# Side-chain choices in a minibinder against an HxlR-type protein

The target is an HTH hxlR-type domain-containing protein from Bacillota: MIETHYDCPCLEKCPLNYAMSIIGGKWKMQIICALNNKGTLRYNELRRKMDKISNTVLAASLRELEEEGLVTRKVYMEVPIKVEYATTELCDKLMPILEGLSDWGEELMAARGLPTIAEVKEEQGGPRE

The starting design is a 74-residue minibinder: SPEEEEDRFMDGFAAAVAMTEYLMEHEGMTARQALDEVERLYEEIGFSMGPRVMAEARKYFRLRRRLAGLPPDQ

Predicted complex (target, then binder):
Amino acid sequence: MIETHYDCPCLEKCPLNYAMSIIGGKWKMQIICALNNKGTLRYNELRRKMDKISNTVLAASLRELEEEGLVTRKVYMEVPIKVEYATTELCDKLMPILEGLSDWGEELMAARGLPTIAEVKEEQGGPRE
Amino acid sequence: SPEEEEDRFMDGFAAAVAMTEYLMEHEGMTARQALDEVERLYEEIGFSMGPRVMAEARKYFRLRRRLAGLPPDQ
Repeated sequence: MIETHYDCPCLEKCPLNYAMSIIGGKWKMQIICALNNKGTLRYNELRRKMDKISNTVLAASLRELEEEGLVTRKVYMEVPIKVEYATTELCDKLMPILEGLSDWGEELMAARGLPTIAEVKEEQGGPRE
Repeated sequence: SPEEEEDRFMDGFAAAVAMTEYLMEHEGMTARQALDEVERLYEEIGFSMGPRVMAEARKYFRLRRRLAGLPPDQ
């Protein structure tokens, strides 16, 4: 059973480390965000939204997210065969936390003079020096 | 169009991976056994891209197995 009091969370059982082990990495947050923003997506739709991701990395990332209960997949046995992905209720609870982290990142980028992708495009394609 | 063919290939690949993983987890098959079953299914339904899809799926599972430190599937 759970103890009534835990020591410092920076020990072996740090909840923050645990959360990061689940959602960390280059692609998993992008996948989650795409599904949250667009709803249910097919594999090829996700592939097109993920810049330069390989089939191996995308399939592996989706599998890991499914194993953690953040994403579901559904296979449609028809012609053509389709596989769809969607977020779960557990993932929906995560989204406000990720949005807060994103807000913090945006503020930090602005304070450091880092442009967004949209700002670079509006300056007509070139990074500013 | 080439984009429509790529989409059909990608959908077939995702389905092959999903079905293979299901068979391994719920039917107790090895990756090889599951992939053979999926390939037979694709042949039965006449999926024209089946051979290309299954080659890519077999490559995927070989890589995933190697990265997990497991011996090659027999």

The site on the target combines arginines (Arg42, Arg47, Arg48, Arg63, Arg73) with uncharged residues, including Tyr43, Asn44, Asn55, Thr56, Ala59 and Ala60 in helices, Val83 in a strand, and Met77 and Ile81 in a loop. The binder meets it mainly through helix 1, with further contacts from helices 2 and 3.

All structures and binding effects here are computed predictions, with no experimental measurement behind them. Each mutant is built on the running best, initially the starting design, and compared with it.

## 1. M19L

Binder Met19, in helix 1, rests against target Met77. The predicted verdict on M19L is neutral. Leucine keeps that contact, suggesting that either hydrophobic side chain can serve. The running best retains Met19.

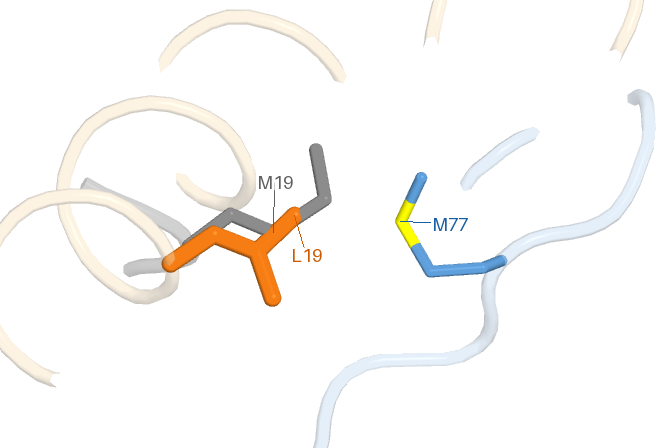
M19L beside target Met77, with the old side chain gray, the new one orange and target residues blue. Each close-up shows one of several predicted models, with close polar atoms joined by dashes; the text counts only contacts that most of the models share.

## 2. L41D

Binder Leu41, in helix 2, only grazes target Met77. As for L41D, the binder is predicted to end up binding worse. Aspartate makes equally little contact, while binder Ala15 parts from target Ile81 and binder Tyr60 from target Ala60. A charge in place of leucine may disturb how the binder's helices sit together.

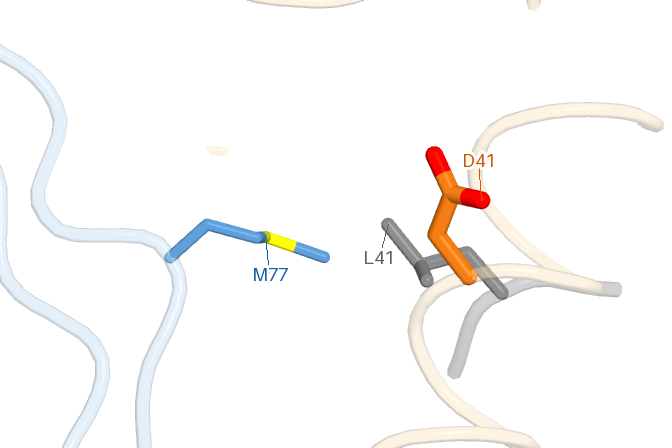
L41D near target Met77.

## 3. D11R

Binder Asp11, in helix 1, forms a salt bridge with target Arg42. The consequence of D11R is that predicted binding worsens. The new arginine touches target Asn44 but lies close to target Arg42, so an attraction has probably become a repulsion.

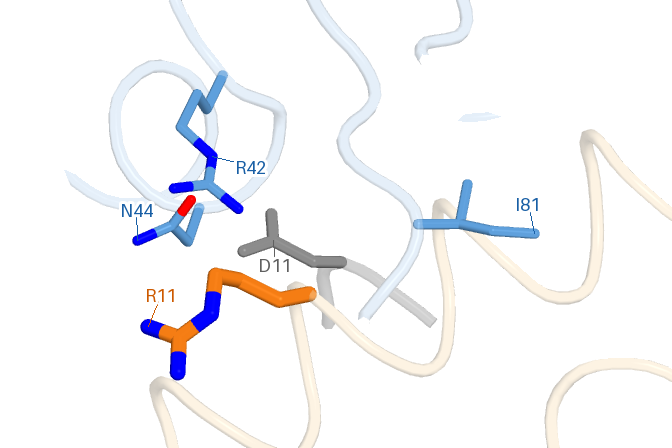
D11R with target Arg42, Asn44 and Ile81.

## 4. M10L

Binder Met10, in helix 1, lies against target Tyr43, Asn44, Arg47 and Asn55. With M10L, the direction of predicted binding is upward. Leucine keeps these contacts except target Asn55, which binder Glu56 now touches. The shorter, less flexible side chain may fit this patch while giving up less freedom on binding. M10L is carried forward.

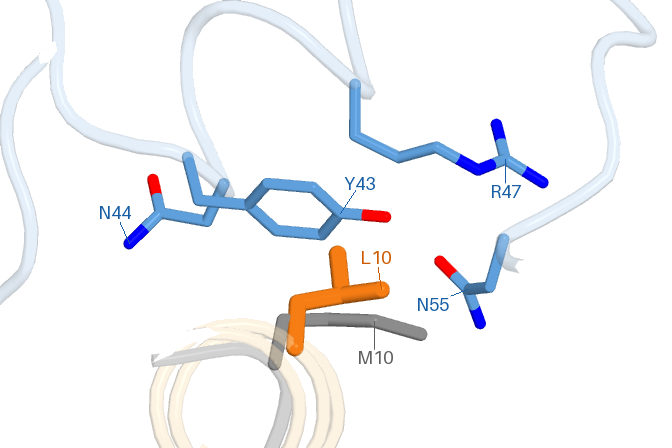
M10L among target Tyr43, Asn44, Arg47 and Asn55.

## 5. A18M

Binder Ala18, in helix 1, touches target Arg73. The model suggests that A18M leaves affinity lower than before. Methionine also reaches target Val75, but binder Glu56 loses contact with target Asn55. The extra bulk may shift the binder, so an added contact need not mean a better fit.

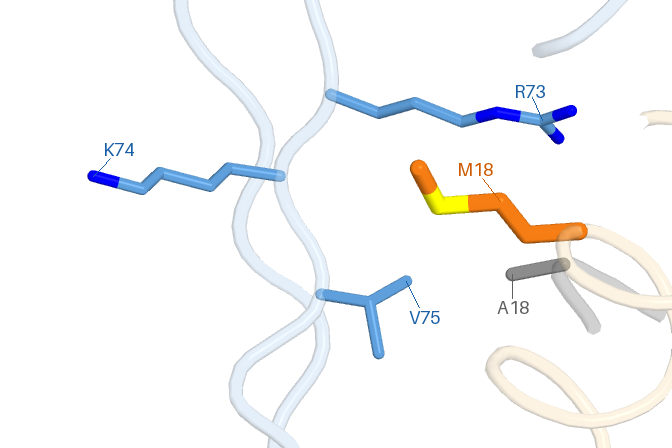
A18M with target Arg73, Lys74 and Val75.

## 6. A14L

Binder Ala14, in helix 1, sits against target Tyr43 and Val83. The A14L mutant is predicted to engage the target far less strongly than the running best does. It has no reliably modelled position on the target, so its contacts cannot be read. Most likely, leucine cannot fit a space that suits alanine's methyl group.

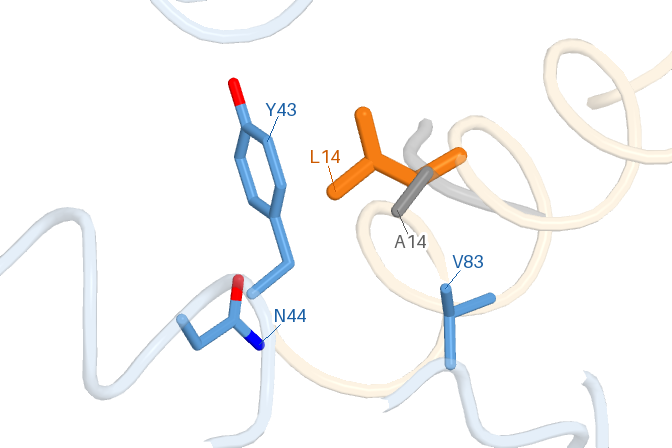
A14L with target Tyr43, Asn44 and Val83.

## 7. E21Q

Binder Glu21, in helix 1, forms salt bridges with target Arg63 and Arg73. The computed verdict on E21Q is a loss. Glutamine still touches target Arg63 and hydrogen-bonds to target Arg73, but the salt bridges are gone. Because its shape is so close to glutamate's, the missing charge is the likely cause.

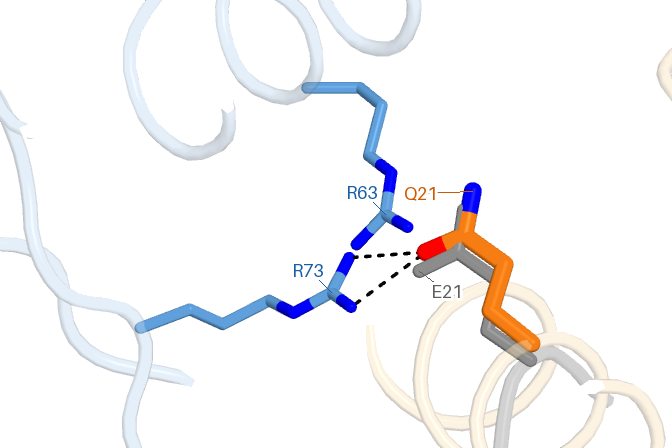
E21Q with target Arg63 and Arg73.

## 8. E21K

This replacement reverses the charge of binder Glu21, the partner of target Arg63 and Arg73. With E21K, the binder ends up with far worse predicted binding. No trustworthy arrangement of the complex emerges. Repulsion between lysine and the arginines would explain why reversal costs more than the change to glutamine.

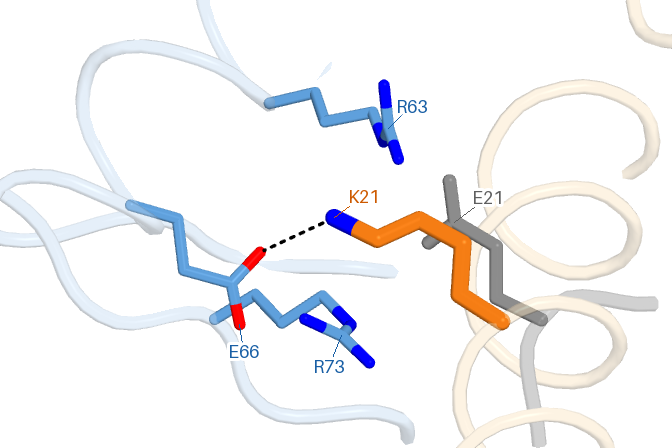
E21K with target Arg63, Glu66 and Arg73.

## 9. V17D

Binder Val17, in helix 1, makes only marginal contact with target Arg73. When V17D is introduced, modelled binding worsens. Aspartate gains a salt bridge to target Arg63, but binder Glu25 loses its bridge to that arginine, and binder Glu21 loses its bridge to target Arg73. The new acid appears to compete with those already present.

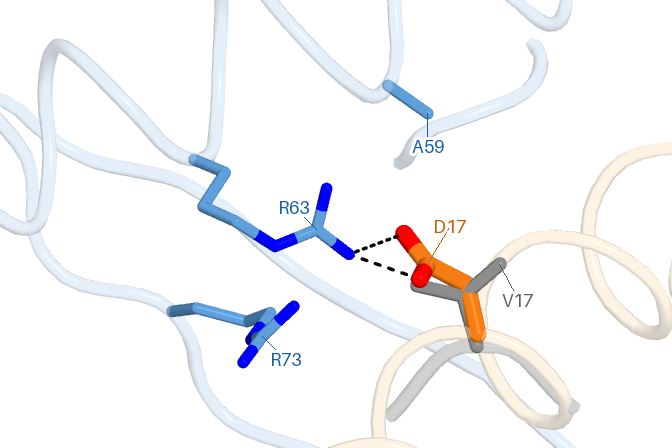
V17D with target Ala59, Arg63 and Arg73.

## 10. D11Y

In the running best, binder Asp11 pairs with target Arg42 and hydrogen-bonds to the backbone and side chain of target Asn44. For D11Y, predicted binding moves downward. Tyrosine touches the same residues and still hydrogen-bonds to target Asn44, but the salt bridge and backbone bond disappear. Together with D11R, this suggests a position suited to a small, negative side chain.

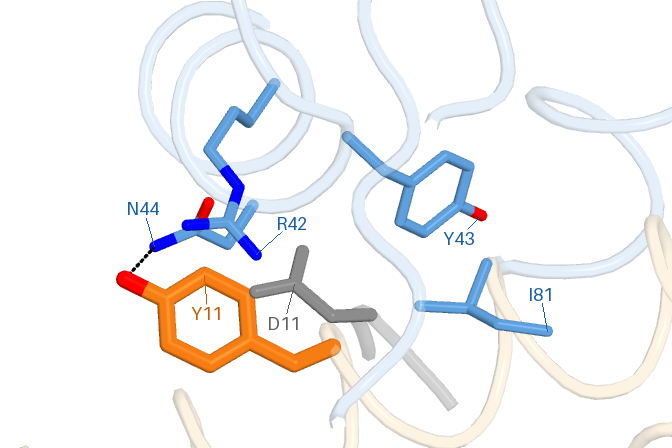
D11Y with target Arg42, Tyr43, Asn44 and Ile81.

## 11. A15S

Binder Ala15, in helix 1, contacts target Ile81. The model suggests that A15S leaves affinity about where it was. Serine keeps the contact and adds a hydrogen bond to that residue's backbone, while binder Ala14 parts from target Val83. The new bond may only repay the cost of taking a hydroxyl out of water. Ala15 stays.

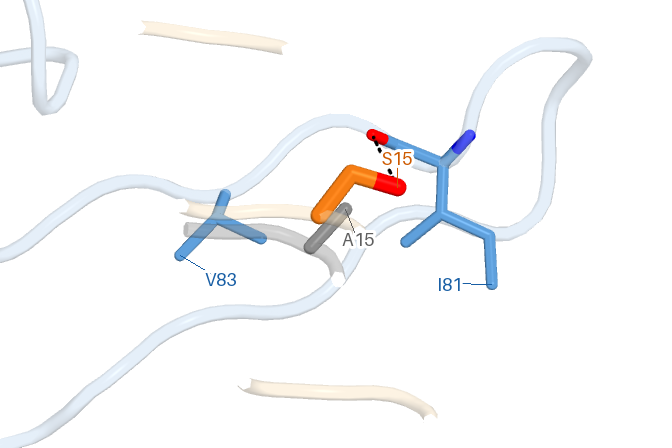
A15S beside target Ile81 and Val83.

## 12. A18P

Binder Ala18 meets target Arg73 from within helix 1. The A18P mutant is expected to engage the target much less strongly than the running best does. Proline touches target Arg73 and Val75, so its contacts hardly explain the size of the loss. It lacks the backbone hydrogen needed for helical hydrogen bonding and probably strains the helix.

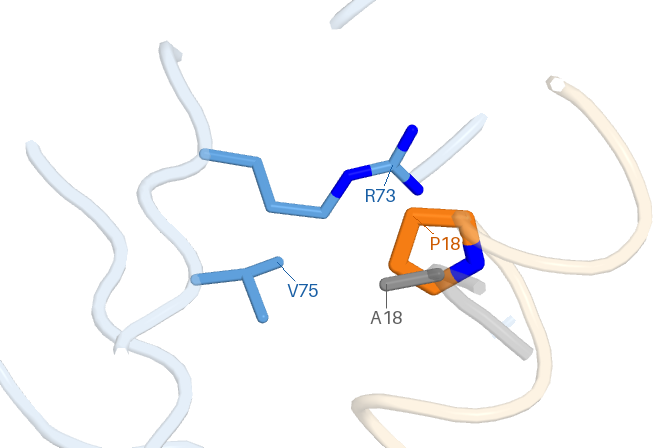
A18P with target Arg73 and Val75.

## 13. L63E

Binder Leu63, in helix 3, leans on target Thr56. The predicted verdict on L63E is a gain. Glutamate keeps that contact and forms no salt bridge with the target. Elsewhere, binder Arg64 is no longer close to target Arg63, and binder Phe47 reaches target Ile81. Added negative charge may suit this arginine-rich surface, though the local contact does not settle the cause. L63E joins M10L in the running best.

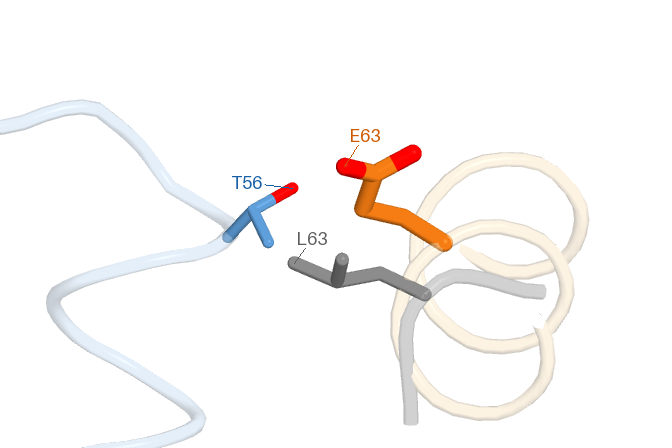
L63E beside target Thr56.

## 14. F13T

Binder Phe13, in helix 1, spans target Tyr43, Asn55 and Ala59. As for F13T, the binder is predicted to end up binding far worse, and it cannot be placed on the target with confidence. Threonine is probably too small to cover the ring's patch, and its branching near the backbone suits helices poorly.

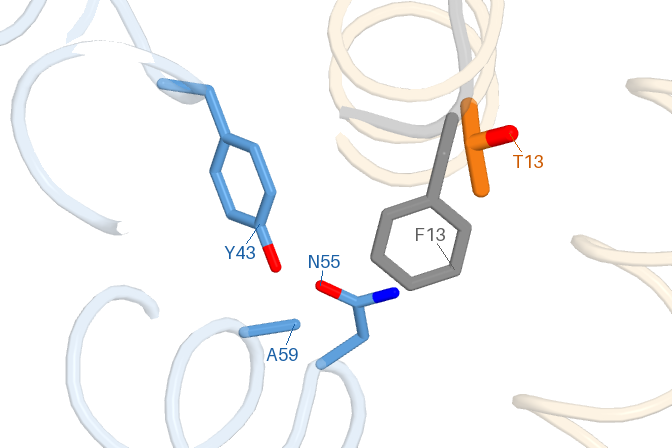
F13T with target Tyr43, Asn55 and Ala59.

## 15. R64M

Binder Arg64, in helix 3, touches target Ala60. The consequence of R64M is that predicted binding improves. Methionine preserves the contact, and binder Ala15 and Met19 gain contact with target Ile81. Plausibly, it gives the target's alanine a nonpolar partner while removing a positive charge near the arginines. R64M is carried forward.

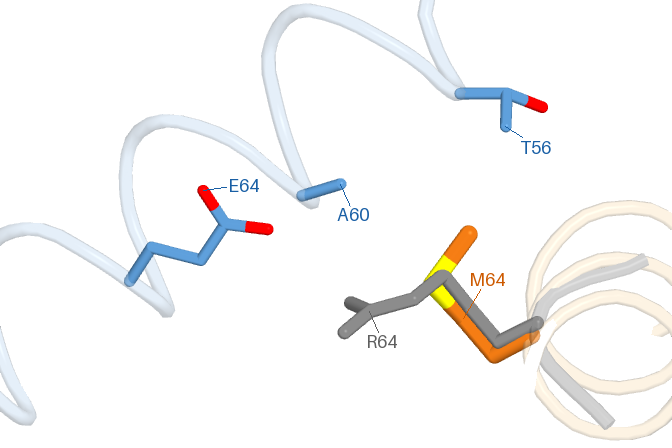
R64M with target Thr56, Ala60 and Glu64.

## 16. F13Q

Binder Phe13 still covers target Tyr43, Asn55 and Ala59. With F13Q, the direction of computed binding is steeply downward. Glutamine only brushes target Tyr43 and Asn55 and no longer reaches target Ala59. Since glutamine is comfortable in helices, loss of the large hydrophobic ring is the likelier explanation for both this mutant and F13T.

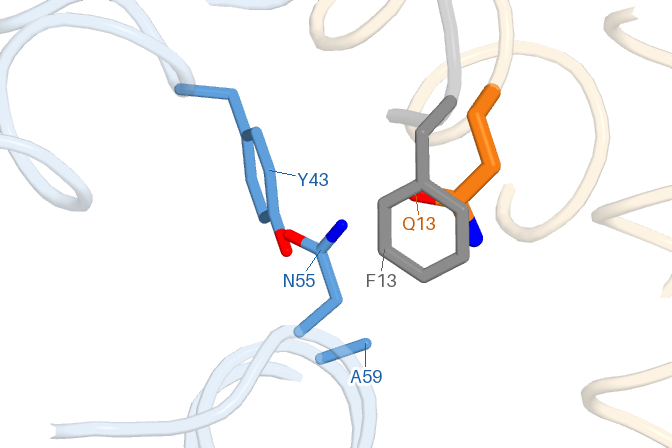
F13Q with target Tyr43, Asn55 and Ala59.

## 17. E21M

In the running best, binder Glu21 still bridges target Arg63 and Arg73. The model suggests that E21M leaves affinity far lower than before. Methionine lies against target Arg63 but offers neither charge pairing nor the hydrogen bond that glutamine makes. Every replacement tried here points to a need for negative charge.

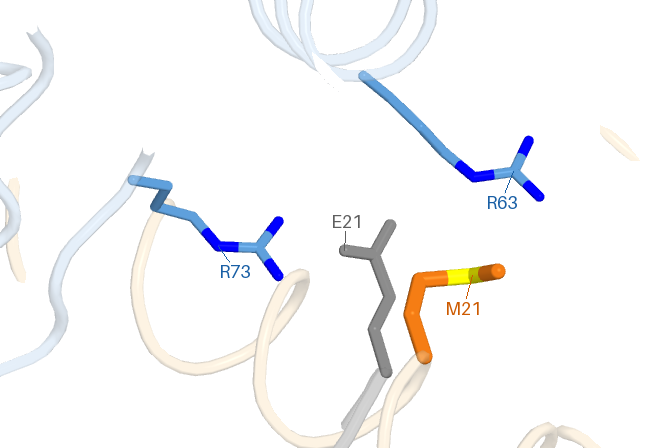
E21M with target Arg63 and Arg73.

## What the target wants from a binder

The best design carries M10L+L63E+R64M. It is predicted to bind far better than the start, and its interface is modelled with confidence.

Its sequence is: SPEEEEDRFLDGFAAAVAMTEYLMEHEGMTARQALDEVERLYEEIGFSMGPRVMAEARKYFREMRRLAGLPPDQ

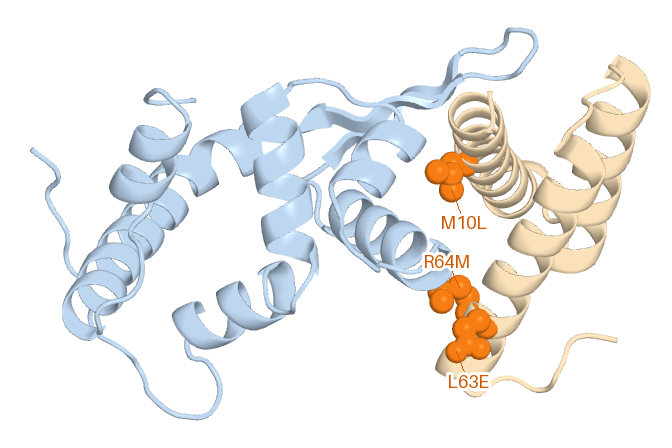
The final complex, with the target pale blue, the binder pale orange and the side chains changed by M10L+L63E+R64M as orange spheres.

The predictions favor an interface carried by binder helix 1, with a closely fitted hydrophobic centre. Binder Leu10 and the ring of Phe13 cover the patch around target Tyr43, while positions 14 and 18 do best with alanine among the residues tried. Acids flank this centre: binder Asp11 meets target Arg42 and Asn44, and binder Glu21 meets target Arg63 and Arg73. Binder positions 15 and 19 are more forgiving, accepting serine and leucine respectively.

On binder helix 3, the predictions favor glutamate at 63 against target Thr56 and methionine at 64 against target Ala60, each of which makes the binder more negative. Placement matters, however, because aspartate at binder position 17 or 41 lowers predicted binding. The predictions also argue against removing or reversing the charges at binder positions 11 and 21, trading the ring at 13 for a smaller polar group, adding bulk at 14 or 18, and interrupting helix 1 with proline.